# Mutating a nanobody against ribosomal protein eL14

The target is large ribosomal subunit protein eL14: MSAMEVGRVCVKLKGREAGRRCVIVDIIDRNYVLVTGPEDLTGVRRRRVNMSHLEPLDEKIDIERNATDEEVKAALTA

The starting nanobody, numbered sequentially along its chain, is: QVQLVESGGGLVQAGGSLRLSCAASGSSSSLGSMGWYRQAPGKQRELVAAIMYRGKTHYADSVKGRFTLSRDNAKNTVYLQMNSLKPEDTAVYYCNVFAFPQYWGQGTQVTVSS

Nothing here is measured in a lab: both the structures and the effects of mutations are computed predictions.

## Design 1

Q: With the starting nanobody as the template, what does Phe100Leu in CDR3 do?

A: It is predicted to destabilize the complex. Phe100 rests against the target's Leu41, whereas the leucine variant cannot be placed reliably. Leucine is still hydrophobic, so the size or flat face of the ring probably matters.

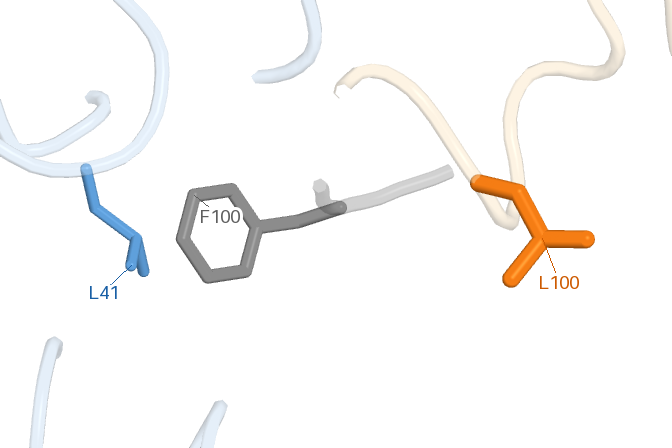
Phe100Leu overlaid on the template's pose, with the old side chain gray, the new one orange and target Leu41 blue. Only one of the repeated predictions is pictured each time, with dashes for its possible hydrogen bonds; the discussion ignores those that don't recur across predictions.

## Design 2

Q: What about Met52Lys in CDR2, with Ala99Trp and Phe100Tyr in CDR3?

A: The modelled interface deteriorates. In the template, Met52 meets target Glu55, Ala99 grazes Arg21 and Phe100 meets Leu41. Lysine could in principle pair with the glutamate, but no dependable binding mode emerges, and the three effects cannot be separated.

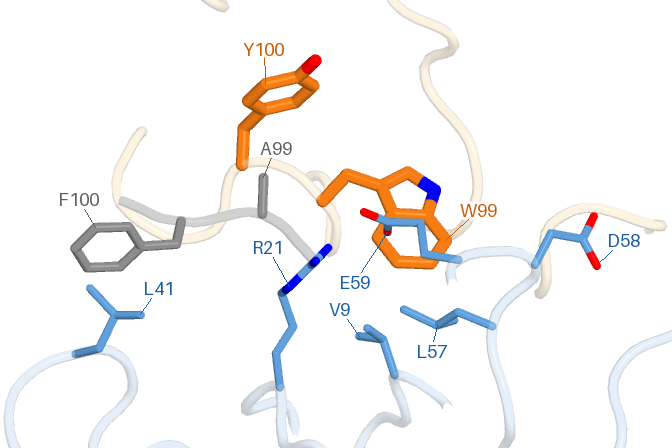
Ala99Trp and Phe100Tyr overlaid on the template's pose, near target Val9, Arg21 and Leu41.

## Design 3

Q: How do Ser33Arg in CDR1 and Tyr53Arg and His58Thr in CDR2 fare?

A: This design is expected to be a weaker binder. Ser33 and Tyr53 only brush target Leu57 and Asp58, while His58 lies against Leu13. The variant's placement is uncertain, though the long arginines may be hard to accommodate, or threonine may fall short of Leu13.

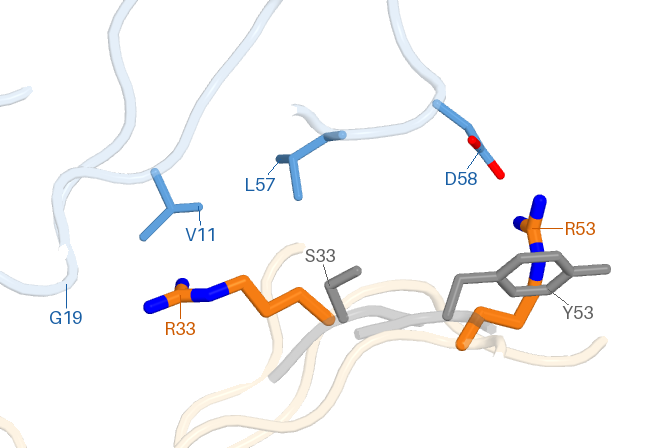
Ser33Arg and Tyr53Arg overlaid on the template's pose, near target Leu57 and Asp58.

## Design 4

Q: What follows from Arg54Tyr in CDR2, with Phe98His and Phe100Lys in CDR3?

A: The mutations are expected to reduce affinity. Arg54 hardly reaches target Met1, but Phe98 covers Val11 and Leu57, and Phe100 covers Leu41. The new contacts are unresolved, but polar replacements plausibly suit these hydrophobic partners less well.

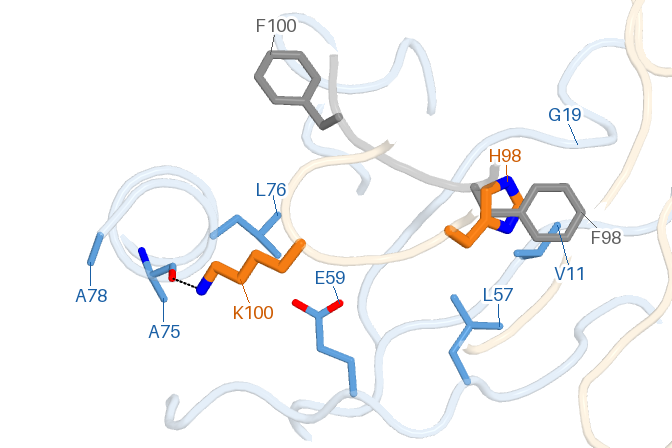
Phe98His and Phe100Lys, with target Val11, Leu57, Glu59 and Leu76.

## Design 5

Q: What does Met52Phe do on its own?

A: The modelled interface improves greatly. Methionine contacts only target Glu55, whereas phenylalanine keeps that contact and also reaches Val11, Leu13 and Leu57. Its broad, rigid ring appears to cover a hydrophobic patch that the flexible methionine leaves underused. This design becomes the template.

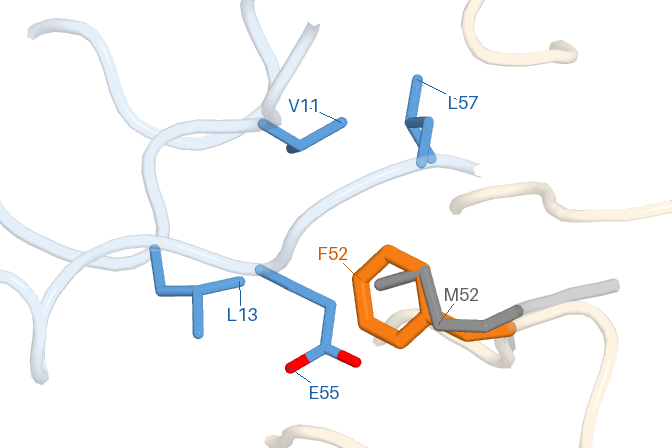
Met52Phe among target Val11, Leu13, Glu55 and Leu57.

## Design 6

Q: What happens when CDR3 takes Phe98Trp, Ala99Val and Phe100Asp?

A: The set is predicted to destabilize the complex severely. In the template, Phe98 lies on target Val11 and Leu57, and Phe100 touches Leu41 and Thr77. No reliable arrangement is found for the variant. Putting a charge beside Leu41 could be costly, as could extra bulk at positions 98 and 99.

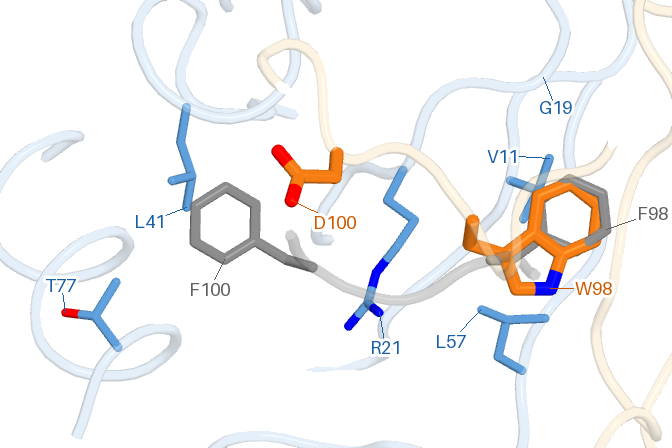
Phe98Trp and Phe100Asp, with target Val11, Leu41, Leu57 and Thr77.

## Design 7

Q: How does the template respond to Phe52Tyr, Lys56Leu and Phe98Trp?

A: A much weaker binder is expected. Leucine cannot keep the salt bridge between CDR2's Lys56 and target Glu55, and both rings over Val11 and Leu57 grow and gain a polar group. With the variant's position unsettled, any of these changes could be responsible.

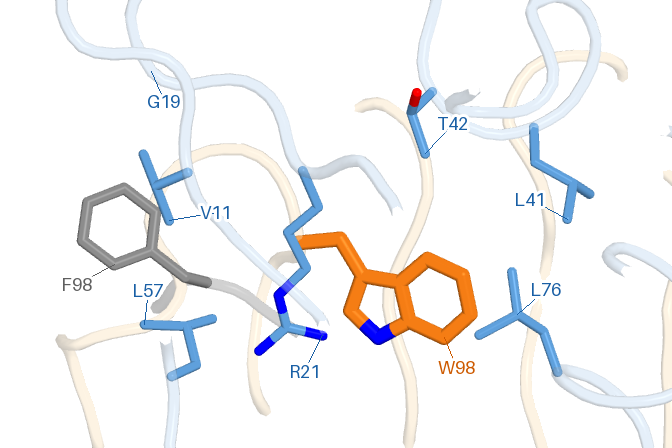
Phe98Trp, with target Val11, Gly19, Arg21 and Leu57.

## Design 8

Q: What is the effect of Phe52His, Ala99Asp and Phe100Ile?

A: The modelled interface deteriorates sharply, leaving no trustworthy set of contacts. Histidine is more polar than the Phe52 ring that covers target Val11, Leu13 and Leu57, and isoleucine removes the aromatic face beside Leu41. Any attraction between the new Asp99 and target Arg21 is apparently too little to compensate.

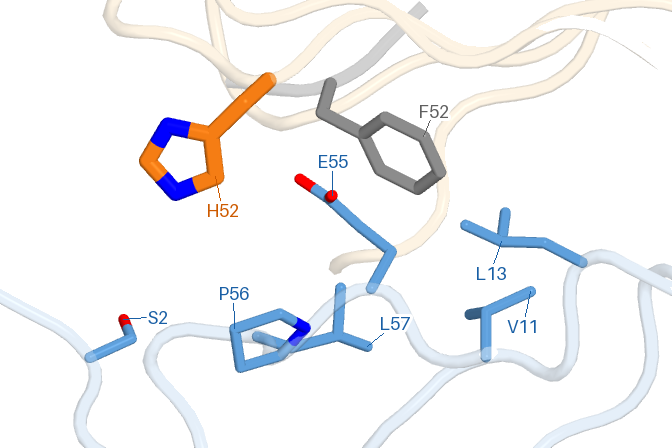
Phe52His, with target Val11, Leu13, Glu55 and Leu57.

## Design 9

Q: Where do Phe52Trp, Phe98Tyr and Ala99Val lead?

A: They are expected to reduce affinity greatly. Phe52 and Phe98 share target Val11 and Leu57, so enlarging both rings may crowd the same patch. That remains an inference, since the variant has no well-defined placement and Ala99 changes too.

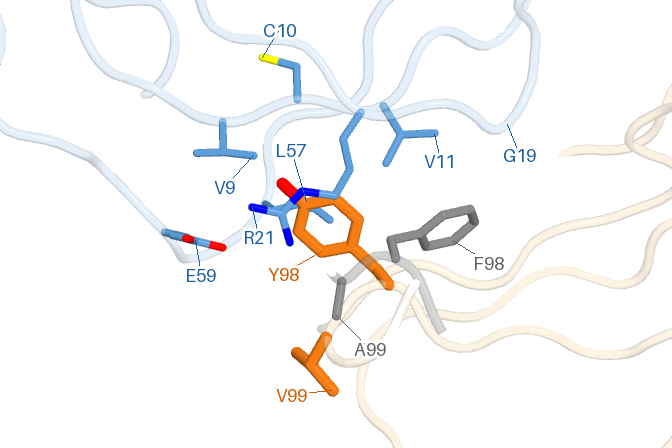
Phe98Tyr and Ala99Val overlaid on the template's pose, near target Val11, Arg21 and Leu57.

## Design 10

Q: What does Lys56Ala do by itself?

A: It is predicted to destabilize the complex strongly. Lys56 lies along target Glu55 and forms a salt bridge with it. Alanine has neither the reach nor the charge, and the nanobody no longer settles into a clear position, suggesting that this pairing is an anchor.

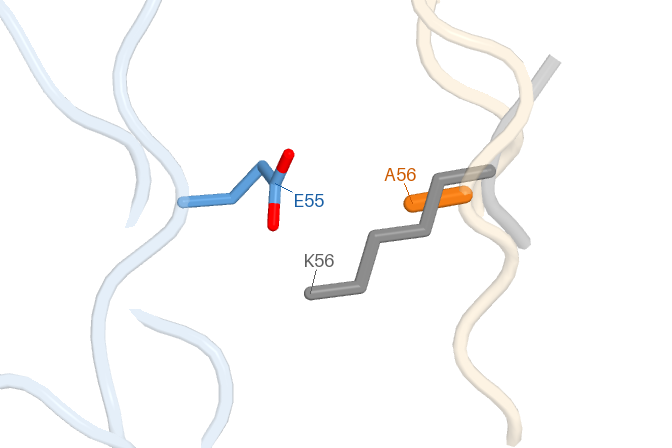
Lys56Ala and target Glu55.

## Design 11

Q: How do His58Gln, Phe98Thr and Phe100Val work together?

A: The result is expected to be a far weaker binder. In the template, His58 touches target Leu13 and hydrogen-bonds to its backbone, while the two CDR3 rings cover Val11, Leu57, Leu41 and Thr77. The new geometry is uncertain, but short, branched side chains probably leave much of that surface bare.

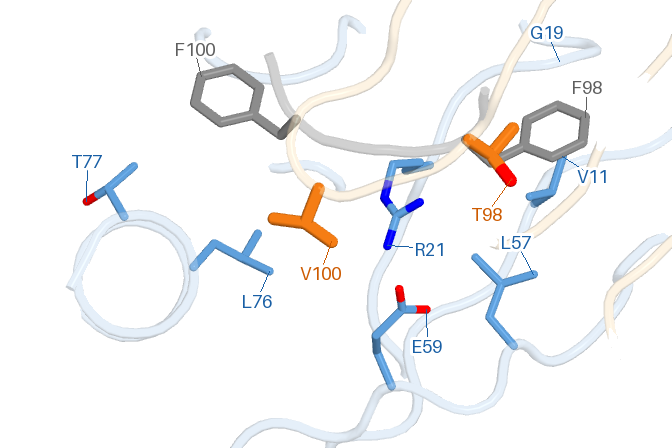
Phe98Thr and Phe100Val, with target Val11, Arg21, Leu57 and Thr77.

## Design 12

Q: What comes of Phe100Trp alone?

A: Predicted affinity is essentially unchanged. The larger ring trades target Leu41 and Thr77 for Arg21 and Thr42, while the binder's Phe98 loses its backbone hydrogen bond to Arg21. Gains and losses seem to cancel, and the template keeps Phe100.

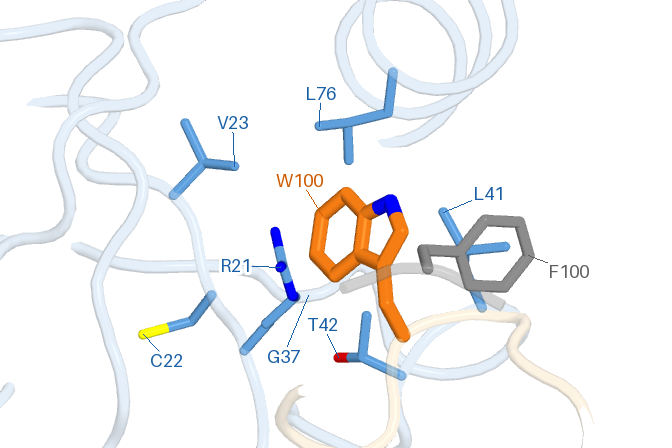
Phe100Trp, with target Arg21, Leu41 and Thr42.

## Design 13

Q: What about Phe52Gln, Phe98Trp and Ala99Ile?

A: The modelled interface deteriorates badly. Glutamine puts a polar amide where Phe52 meets target Val11, Leu13 and Leu57, and the other mutations add bulk near Arg21. Lost hydrophobic contact and crowding are both plausible, but there is no dependable structure to distinguish them.

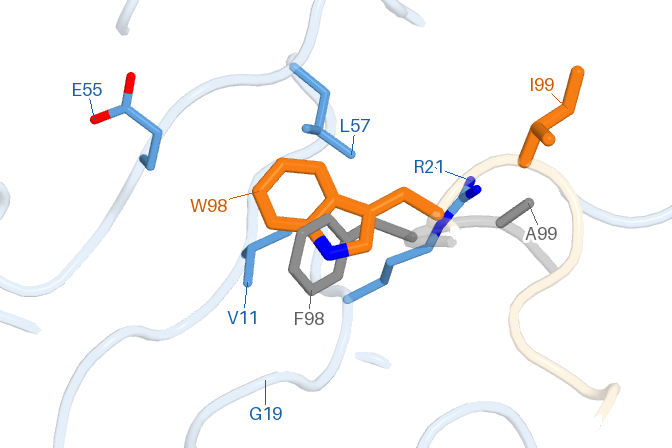
Phe98Trp and Ala99Ile overlaid on the template's pose, near target Val11, Arg21 and Leu57.

## Design 14

Q: How does the single mutation Phe98Leu fare?

A: It is expected to reduce affinity steeply. Phe98 sits against target Val11 and Leu57 while its backbone hydrogen-bonds to Arg21. Leucine could in principle make both kinds of contact, yet the variant finds no convincing fit. The shape of the ring therefore seems to matter beyond its hydrophobicity.

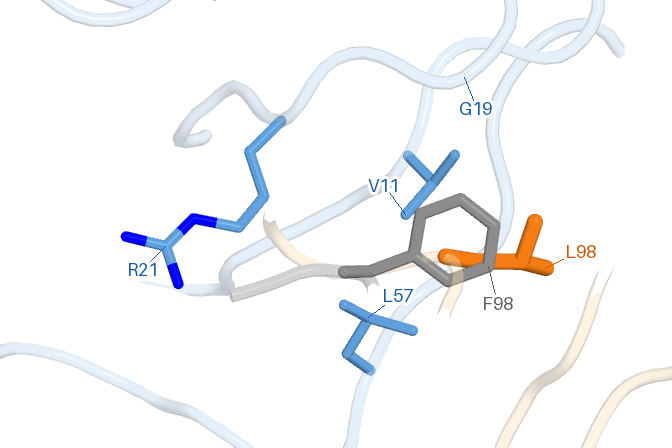
Phe98Leu, with target Val11, Gly19, Arg21 and Leu57.

## Design 15

Q: What happens with Ser33Gly, Phe52Trp and Phe98Val?

A: Together they are predicted to destabilize the complex greatly. All three original residues touch target Leu57, Ser33 only lightly, and their replacements cannot be located with confidence. A larger ring at 52 apparently does not make up for a smaller side chain at 98, though glycine may also loosen CDR1.

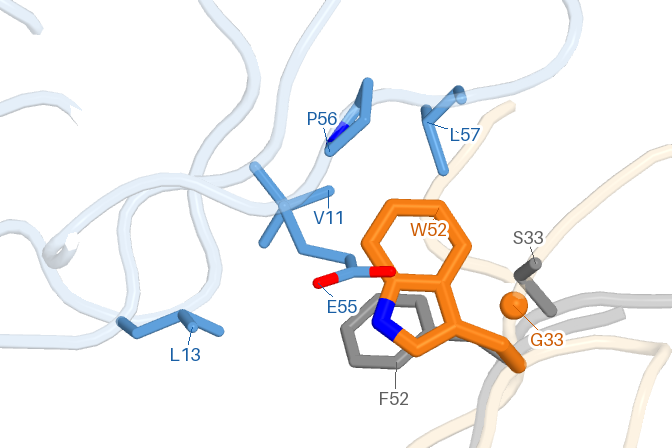
Phe52Trp and Ser33Gly overlaid on the template's pose, near target Val11, Leu13, Glu55 and Leu57.

## Design 16

Q: What is the effect of Lys56Arg, Phe100Trp and Pro101Val?

A: The combination is expected to enhance affinity. Arg56 preserves the salt bridge to target Glu55, and Trp100 nestles among Val9, Arg21, Val23, Leu41, Thr42 and Leu76, a largely hydrophobic setting for its broad ring. Val101 grazes target Leu41, where proline made no steady contact. Elsewhere, framework Asp61 gains a salt bridge to target Lys14, and Phe98 loses touch with Leu57.

Phe100Trp alone was neutral, so the gain seems to need at least one of the other mutations. Removing the proline may let CDR3 seat the tryptophan better, but no design isolates that effect. All three mutations join Phe52 in the new template.

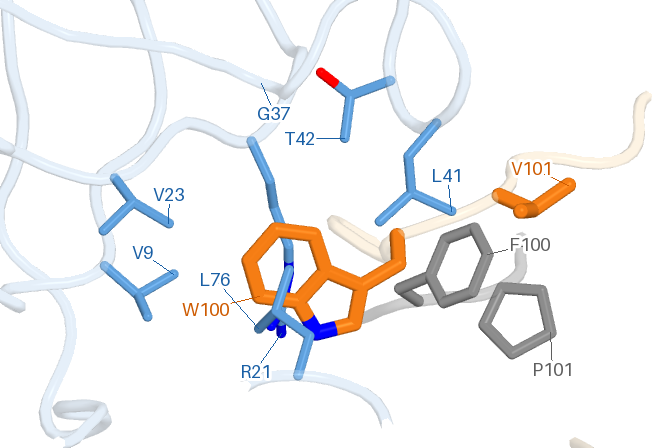
Phe100Trp and Pro101Val, with target Val9, Arg21, Val23, Leu41, Thr42 and Leu76.

## Design 17

Q: What does Arg56Tyr do to this template?

A: The modelled interface deteriorates greatly. The salt bridge to target Glu55 disappears, tyrosine leans on Leu13 instead, and the nanobody shifts. Its Ser33 and the backbone of Tyr53 now hydrogen-bond to Glu55, and His58 reaches target Ala18, but framework Tyr37 and Leu47 lose their hold on target Gly19. As with Lys56Ala, the likely lesson is that a long, positive side chain here keeps the binder aligned.

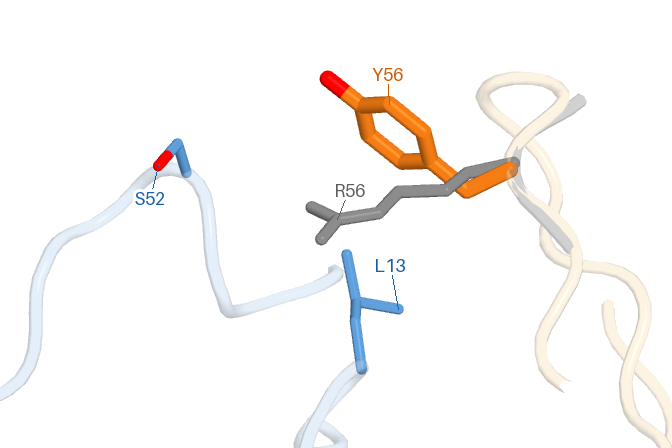
Arg56Tyr with the old binder overlaid on the new pose, near target Leu13 and Ser52.

## Design 18

Q: How do Phe52Val, Arg54Ser and Gln102Met fare?

A: This design is expected to be a much weaker binder. In the template, Phe52 covers its hydrophobic patch, Arg54 forms a salt bridge with target Asp58, and CDR3's Gln102 hydrogen-bonds to the backbone of target Gly19. The variant cannot be positioned reliably. Each mutation removes the group behind one of these contacts, so all may contribute.

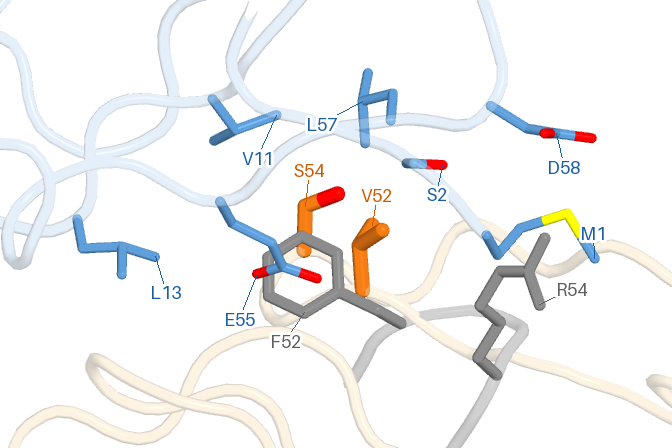
Phe52Val and Arg54Ser, with target Val11, Leu13, Glu55, Leu57 and Asp58.

## What this target wants from a binder

The best overall is design 16, which carries Met52Phe, Lys56Arg, Phe100Trp and Pro101Val. Its interface is modelled with confidence, and it is expected to be a far stronger binder than the starting nanobody.

Its sequence is: QVQLVESGGGLVQAGGSLRLSCAASGSSSSLGSMGWYRQAPGKQRELVAAIFYRGRTHYADSVKGRFTLSRDNAKNTVYLQMNSLKPEDTAVYYCNVFAWVQYWGQGTQVTVSS

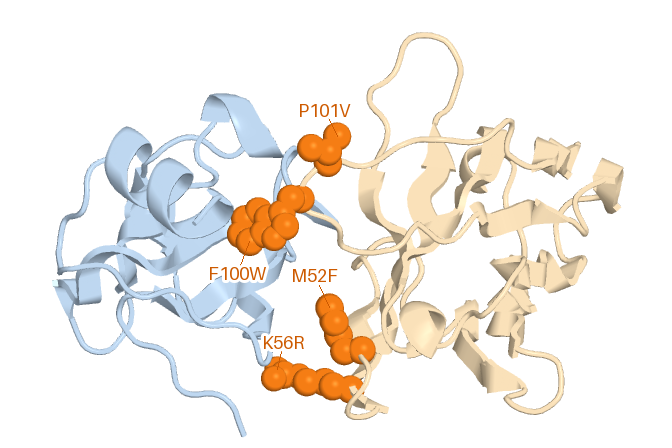
The final complex, with the target pale blue, the binder pale orange and side chains that differ from the start as orange spheres.

The predictions favor phenylalanine at binder positions 52 and 98, which between them cover the target's Val11, Leu13 and Leu57. Single mutations support both choices. Other rings at these positions appear only in losing combinations, so the case against each is less direct.

Position 56 favors a long, positive side chain, lysine or arginine, paired with target Glu55. Position 100 favors phenylalanine or tryptophan, with tryptophan reaching the surface around target Val9, Val23 and Leu41 when Arg56 and Val101 accompany it.

Around this core, the binder's Tyr37 and Gln102 hydrogen-bond to the backbone of target Gly19, and His58 to that of Leu13. Its Arg54 and Asp61 pair with target Asp58 and Lys14, while framework Gln44 rests on target Arg16, and Leu47 on Ala18 and Gly19. None of these supporting positions is tested alone.

The predictions argue against removing the positive charge at 56 or swapping the ring at 98 or 100 for leucine. Less directly, they also argue against small or polar side chains at 52, 98 and 100.